Engineer: An arginine stands out from a strand of the target, ringed by nanobody side chains. The target is a carboxypeptidase regulatory-like domain-containing protein from Chloroflexota, possibly just one domain of it.

Target sequence: MVNEITQQTSTIAVFLGQTQGNAALSGTFVVRSPSPGTFPLKGTVDTKGNFSFTVQQSAGQTPLVFYGTLQQGVYLVGHFCSSSTNTCSASTGYFTAGPKQ

Starting nanobody: QVQLQESGGGLVQPGGSLRLSCSASGSTSNINLMGWYRQALGKQRELVANIYSGGSTDYIDSVKGRFTISRDNAKNMVYLQMNSLKPEDTAVYFCNALKRGSGPDGRAYEYWGQGTQVTVSS

Folding the sequences together gives this model.
Amino acid sequence: MVNEITQQTSTIAVFLGQTQGNAALSGTFVVRSPSPGTFPLKGTVDTKGNFSFTVQQSAGQTPLVFYGTLQQGVYLVGHFCSSSTNTCSASTGYFTAGPKQ
Amino acid sequence: QVQLQESGGGLVQPGGSLRLSCSASGSTSNINLMGWYRQALGKQRELVANIYSGGSTDYIDSVKGRFTISRDNAKNMVYLQMNSLKPEDTAVYFCNALKRGSGPDGRAYEYWGQGTQVTVSS
């Protein structure tokens, strides 16, 4: 995860759940660095692999909205912004997340 | 619940070595990621190294080539071999684990050990 305005990088892990036949996503967004923390996420994914989810940060902080596409069926590739409306008018940065063993 | 316990900290001279151990007990299934963090006096806790259940590793730049993280899945143990220690490595070292919950909702849980002190001083 890279903030393109500040050039700050963050190491993240994303845990996603989805009920079969349901576009709704839920799960846990984990910041490993620089400031460790775990945060709930909610969003959607469509049948073409377009996703969007909102991460509720600590109290008093504006949520982060993440959006993009699944690549190769398993990699999340996209952008994020700070938004209280679950949508981004402009990207603040980019991120990737995928299975790692 | 997962319980994490660190050991192996101590006082060492610059250039010396230490090996930290972390024992995981309790409900240890589905631990996807374990790692070591450190916190120096007056600083924020920082990531040092990650190890994934399949054995892949990540390190912060300042420890690459000096520190090695390893995992014994059968014993639920994680180790941090620290070589070529420097005074700036002085910190409390914490073991950390991320566990995926068993439900379909994607919940995950984070667990921390109590920490072990590493002091590098002549």

Analyst: That is target Arg32, numbering sequentially along each chain rather than by an antibody scheme. Residues belong to the binder unless labelled as the target's. Every structure and binding effect here is computed, and none is measured. Each step is compared with the baseline, the best design so far.

Engineer: Is the p.Asn96Thr variant, in CDR3, predicted to bind worse than the baseline?

Analyst: Yes, far worse in the prediction. Asn96 hydrogen-bonds to target Arg32, whereas threonine gives no reliable placement of the binder. Its shorter, branched side chain may fail to reach the arginine. Asn96 stays.

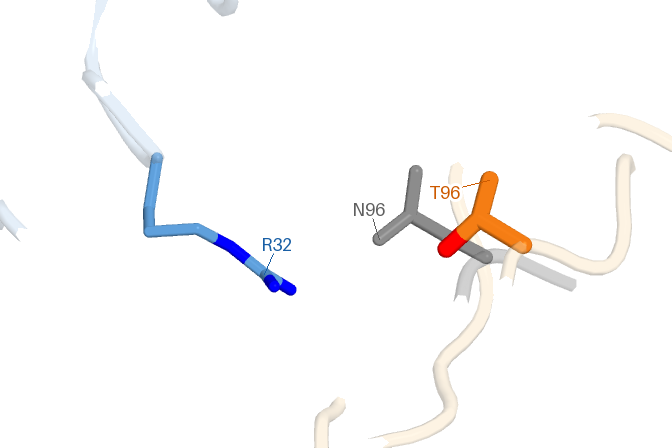
The p.Asn96Thr edit beside target Arg32, with the old side chain gray, the new one orange and the target's residues blue. Only one of the repeated predictions is pictured each time, with dashes for its possible hydrogen bonds; the discussion ignores those that don't recur across predictions.

Engineer: What is the expected impact of p.Asn96His with p.Ala108Asn, both in CDR3?

Analyst: Predicted binding strength drops sharply. In the baseline, Asn96 bonds to target Arg32 and Ala108 nestles against target Phe15 and Thr28. The larger replacements may crowd these spots, but the complex is too uncertain to read, and neither edit can be blamed alone. Both are dropped.

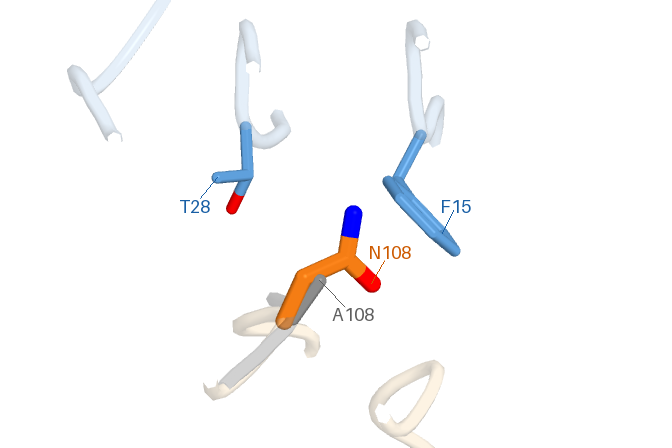
The p.Ala108Asn edit, overlaid on the baseline pose, with target Phe15 and Thr28.

Engineer: Does p.Asp105Pro, also in CDR3, make modelled binding tighter or looser?

Analyst: Looser, as modelled, so Asp105 stays. Its backbone hydrogen-bonds to target Ser26 and Gly27. Proline keeps the first bond and touches target Gly17, but loses the second, while Pro104 loses its bond to target Gln18. Proline's rigid ring probably reshapes the loop.

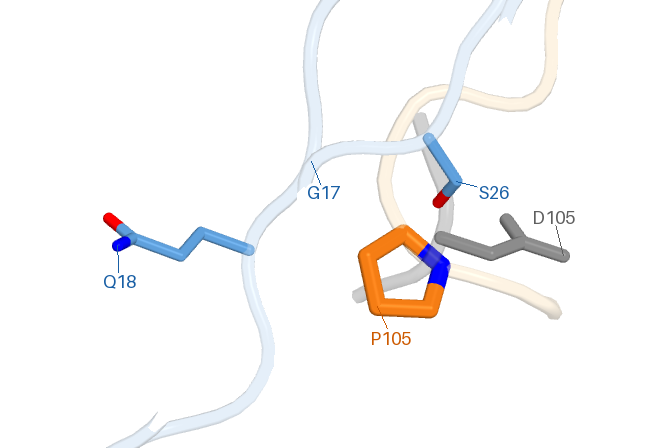
The p.Asp105Pro edit with target Gly17, Gln18 and Ser26.

Engineer: Is predicted binding enhanced by p.Asn50Met in CDR2?

Analyst: No, it is predicted to diminish. Asn50 hydrogen-bonds to target Arg32, while methionine only grazes target Thr11 and Arg32. Depriving the arginine of a polar partner is the likely cost, and the edit is discarded.

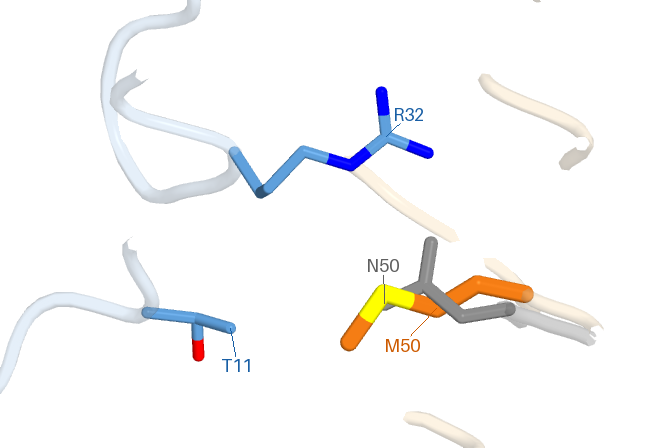
The p.Asn50Met edit with target Thr11 and Arg32.

Engineer: Is p.Tyr52Leu, in the same loop, expected to bind worse than the baseline?

Analyst: Yes, the prediction is much worse. Tyr52 lies against Lys100 and Gln101 at the end of the target chain, and with leucine no dependable complex emerges. Leucine presumably cannot replace the ring's broad face, so tyrosine stays.

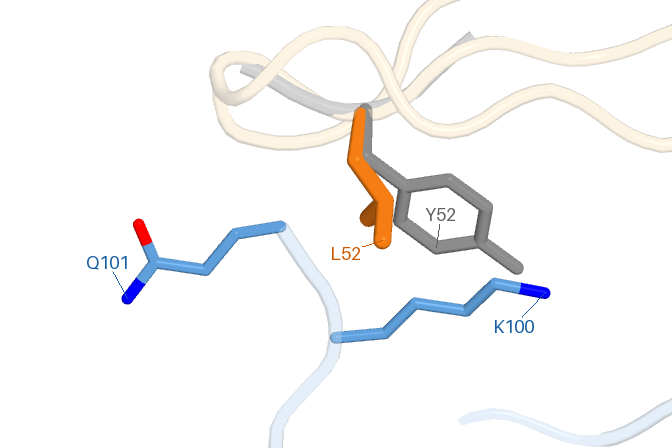
The p.Tyr52Leu edit, overlaid on the baseline pose, with target Lys100 and Gln101.

Engineer: Identify the predicted impact of p.Asn96Asp.

Analyst: Computed binding strength increases. The hydrogen bond to target Arg32 becomes a salt bridge. Aspartate keeps asparagine's shape and adds a complementary charge, which plausibly explains the gain, as threonine and histidine offer neither. Asp96 joins the baseline.

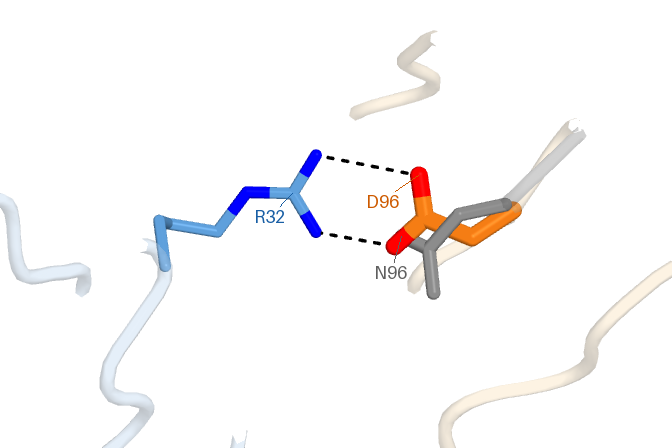
The p.Asn96Asp edit with target Arg32.

Engineer: Is the p.Asp105Val variant modelled to bind more tightly or more loosely?

Analyst: More loosely, by prediction. Valine keeps both backbone bonds, to target Ser26 and Gly27, so the contacts do not explain the loss. Aspartate may suit this loop's shape better than valine or proline, and it remains.

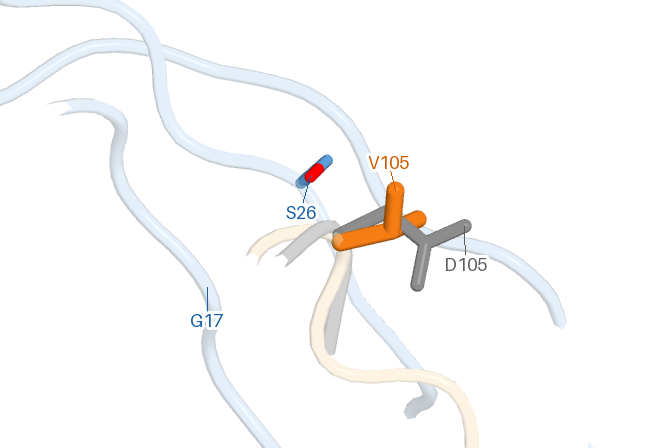
The p.Asp105Val edit with target Gly17 and Ser26.

Engineer: Does p.Asn32Tyr, in CDR1, enhance computed binding?

Analyst: Yes, predicted binding is enhanced. Both side chains contact target Phe15, but an aromatic ring probably covers it better than a small amide. The gain comes although Leu98 loses contact with target Arg32 and Arg100 loses its hydrogen bond to the backbone of target Leu16. Tyr32 is carried forward with Asp96.

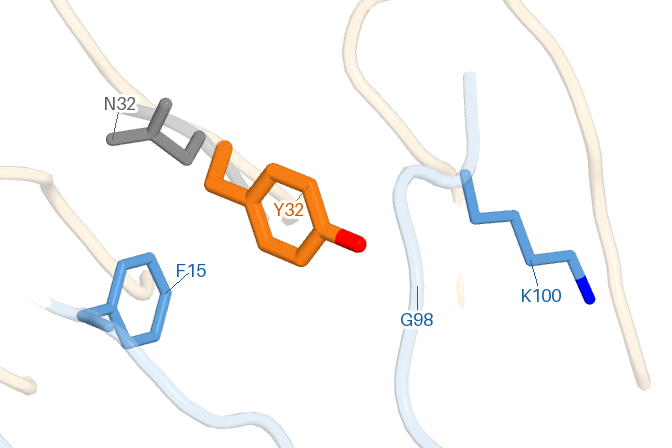
The p.Asn32Tyr edit with target Phe15, Gly98 and Lys100.

Engineer: This step pairs the reversal p.Tyr32Asn with p.Arg100Glu in CDR3. Is predicted binding worse?

Analyst: Yes, it is computed to be far worse. Both positions still touch target Phe15, but Tyr52, Gly54 and Gly55 lose their contacts with target Gln101. The reversal gives up an earlier gain, and the size of the fall suggests that glutamate adds a cost, though it is not tested alone. Neither edit is kept.

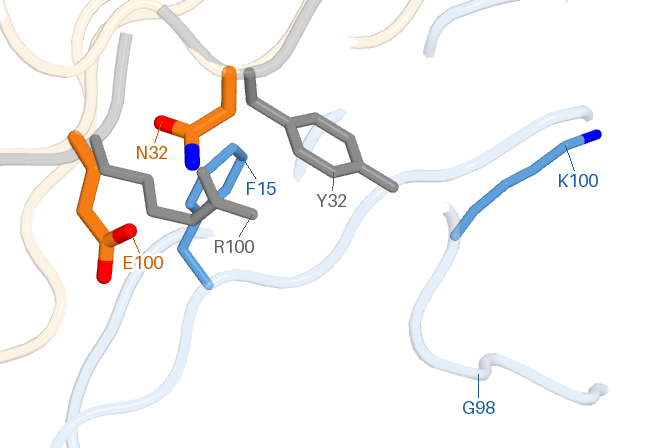
The p.Tyr32Asn and p.Arg100Glu edits with target Phe15, Gly98 and Lys100.

Engineer: What does p.Tyr52Lys do to expected binding strength?

Analyst: It falls steeply in the prediction. The ring that rests on target Lys100 and Gln101 is gone, and the binder's position becomes uncertain. Repulsion from the target lysine could contribute, but neutral leucine fares poorly too, which points to the missing ring. Tyr52 remains.

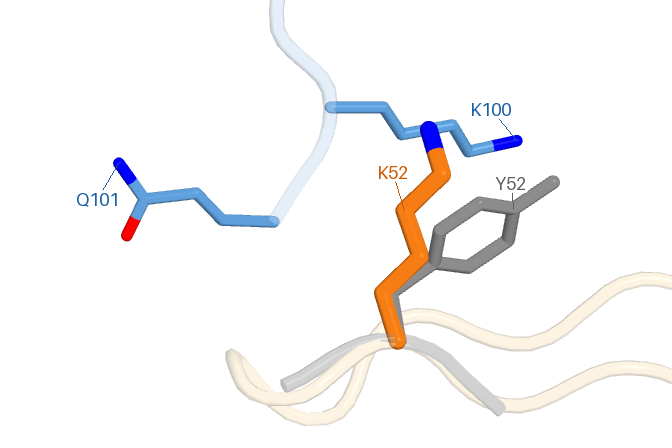
The p.Tyr52Lys edit, overlaid on the baseline pose, with target Lys100 and Gln101.

Engineer: With p.Tyr32Leu and p.Leu33Glu in CDR1, is modelled binding tighter or looser?

Analyst: It is predicted to be looser. Leu32 still contacts target Phe15, and Glu33 turns a packing contact with target Arg32 into a salt bridge. However, Tyr37 loses its bond to that arginine's backbone, Asn50 its hydrogen bond and Asp96 its salt bridge. The new acid may compete with established partners, though losing the aromatic ring could also matter. The baseline stands.

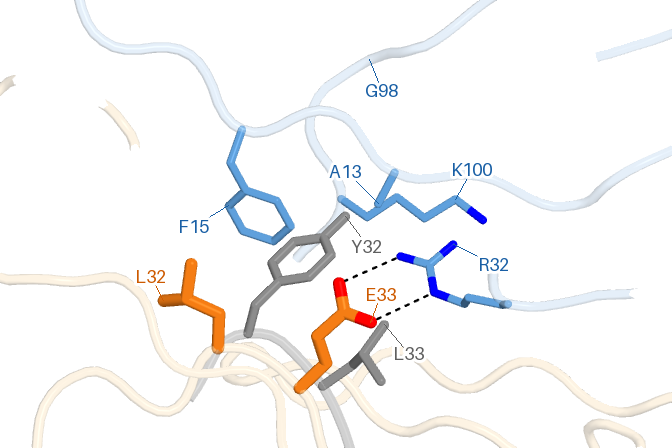
The p.Tyr32Leu and p.Leu33Glu edits with target Ala13, Phe15, Arg32 and Lys100.

Engineer: Is predicted binding enhanced by p.Leu33Ile together with p.Asn50Gln?

Analyst: Yes, it is enhanced, as computed. Ile33 only brushes target Arg32, where leucine rests against it, and Gln50 preserves the hydrogen bond to that arginine, which methionine lacks. Tyr32 also gains packing against target Lys100 and a hydrogen bond to its backbone. The loops may settle more favorably, but neither edit can take sole credit. Both enter the baseline.

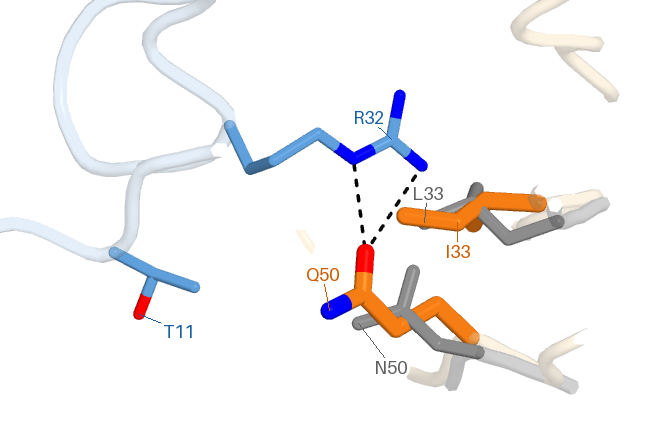
The p.Leu33Ile and p.Asn50Gln edits with target Thr11 and Arg32.

Engineer: Is p.Leu98Arg, in CDR3, expected to bind worse than this baseline?

Analyst: Yes, predicted binding is much worse. Leu98 covers the hydrophobic target residues Phe15 and Val30, and arginine leaves no trustworthy bound arrangement. A long, positive side chain probably suits neither that greasy patch nor nearby target Arg32. Leucine stays.

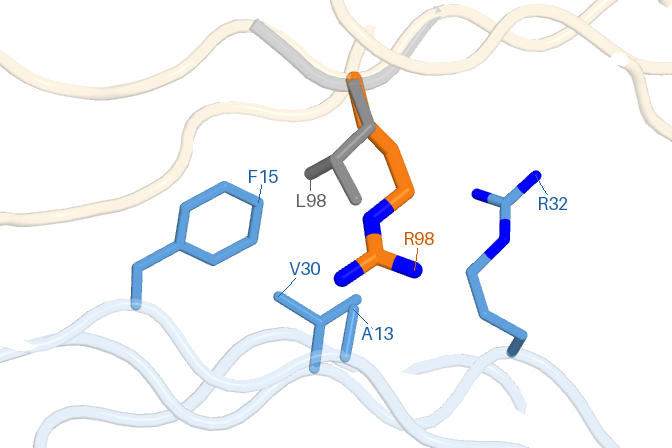
The p.Leu98Arg edit, overlaid on the baseline pose, with target Ala13, Phe15, Val30 and Arg32.

Engineer: Identify the computed impact of p.Tyr52Gln.

Analyst: Predicted binding strength decreases. Glutamine trades packing against target Lys100 and Gln101 for a hydrogen bond to the latter's backbone, while Gly55 and Ser56 lose their bonds to that residue. Framework Arg45 and Leu47 gain contacts elsewhere, hinting that the binder shifts. As with leucine and lysine, the ring seems to be missed, and Tyr52 is retained.

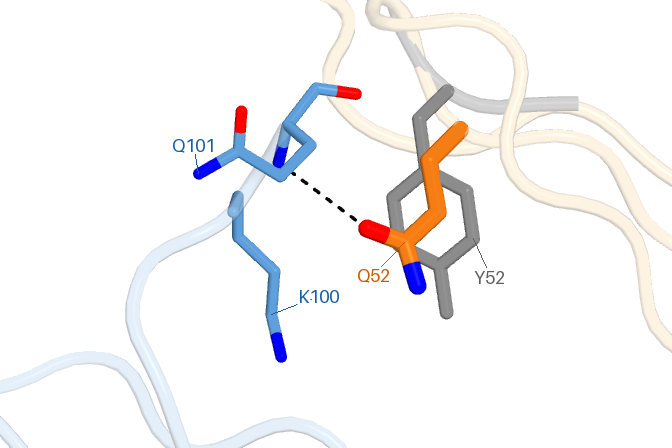
The p.Tyr52Gln edit with target Lys100 and Gln101.

Engineer: Does p.Ala108Ser tighten or loosen predicted binding?

Analyst: It loosens modelled binding greatly. Serine keeps alanine's contacts with target Phe15 and Thr28, but Pro104 and Gly106 lose their backbone-to-backbone bonds with target Gln18 and Thr28, respectively. Even an added hydroxyl may be enough to nudge the loop out of place. Alanine stays.

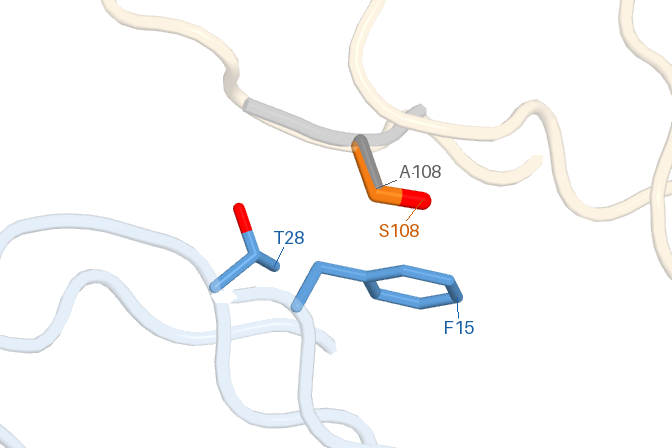
The p.Ala108Ser edit with target Phe15 and Thr28.

Engineer: Do p.Leu98Ile and p.Ala108Val together enhance expected binding?

Analyst: No, predicted binding is diminished. Ile98 still touches target Phe15 but misses target Val30, Val108 keeps alanine's contacts, and Tyr32 stops packing against target Lys100. Branching near the backbone may fit poorly at either position, but this step cannot separate them. Both edits are dropped.

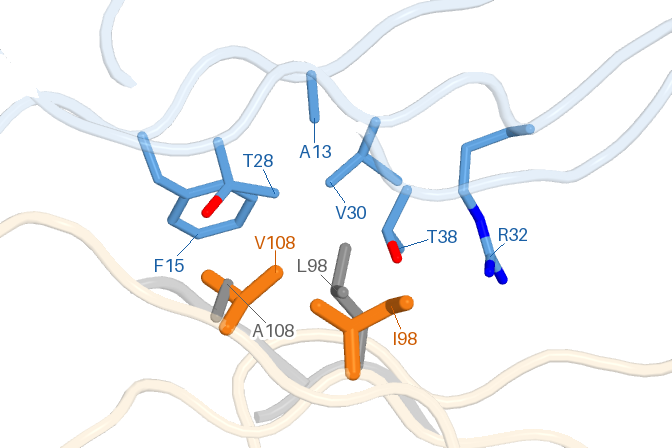
The p.Leu98Ile and p.Ala108Val edits with target residues including Phe15, Thr28 and Val30.

Engineer: Which design comes out best overall?

Analyst: The one carrying p.Asn32Tyr, p.Leu33Ile, p.Asn50Gln and p.Asn96Asp. It is predicted to bind far better than the start, with a confidently modelled interface.

Final sequence: QVQLQESGGGLVQPGGSLRLSCSASGSTSNIYIMGWYRQALGKQRELVAQIYSGGSTDYIDSVKGRFTISRDNAKNMVYLQMNSLKPEDTAVYFCDALKRGSGPDGRAYEYWGQGTQVTVSS

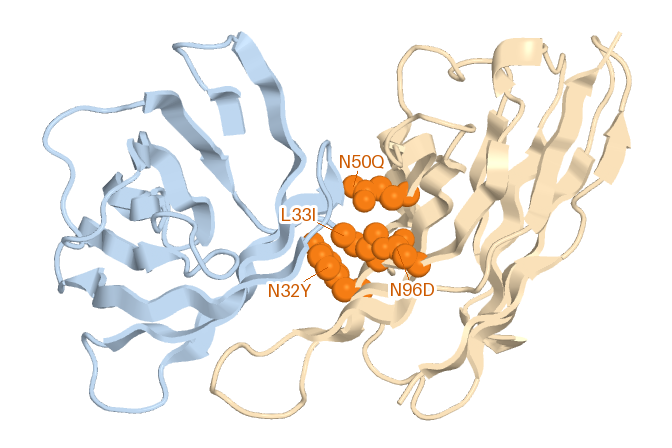
The whole final complex, with the target pale blue, the binder pale orange and the side chains that differ from the start as orange spheres.

Engineer: What does this target want from a binder?

Analyst: The predictions favor well-placed partners around target Arg32: salt bridges from Asp96 and Glu110, an amide at position 50, and Tyr37 alongside. Around target Phe15, they favor an aromatic ring at position 32, leucine at 98 and a small alanine at 108. At target Lys100 and Gln101, they favor Tyr52, accompanied by CDR2 backbone bonds and a salt bridge from Asp58. They also favor keeping Asp105 and the backbone bonds of binder positions 104 to 106.

They disfavor threonine at 96, methionine at 50, arginine at 98, serine at 108, proline or valine at 105, and losing the ring at 52. On the weaker evidence of paired edits, they also argue against glutamate at 100 or at 33, where a new salt bridge to target Arg32 comes with the loss of several established bonds.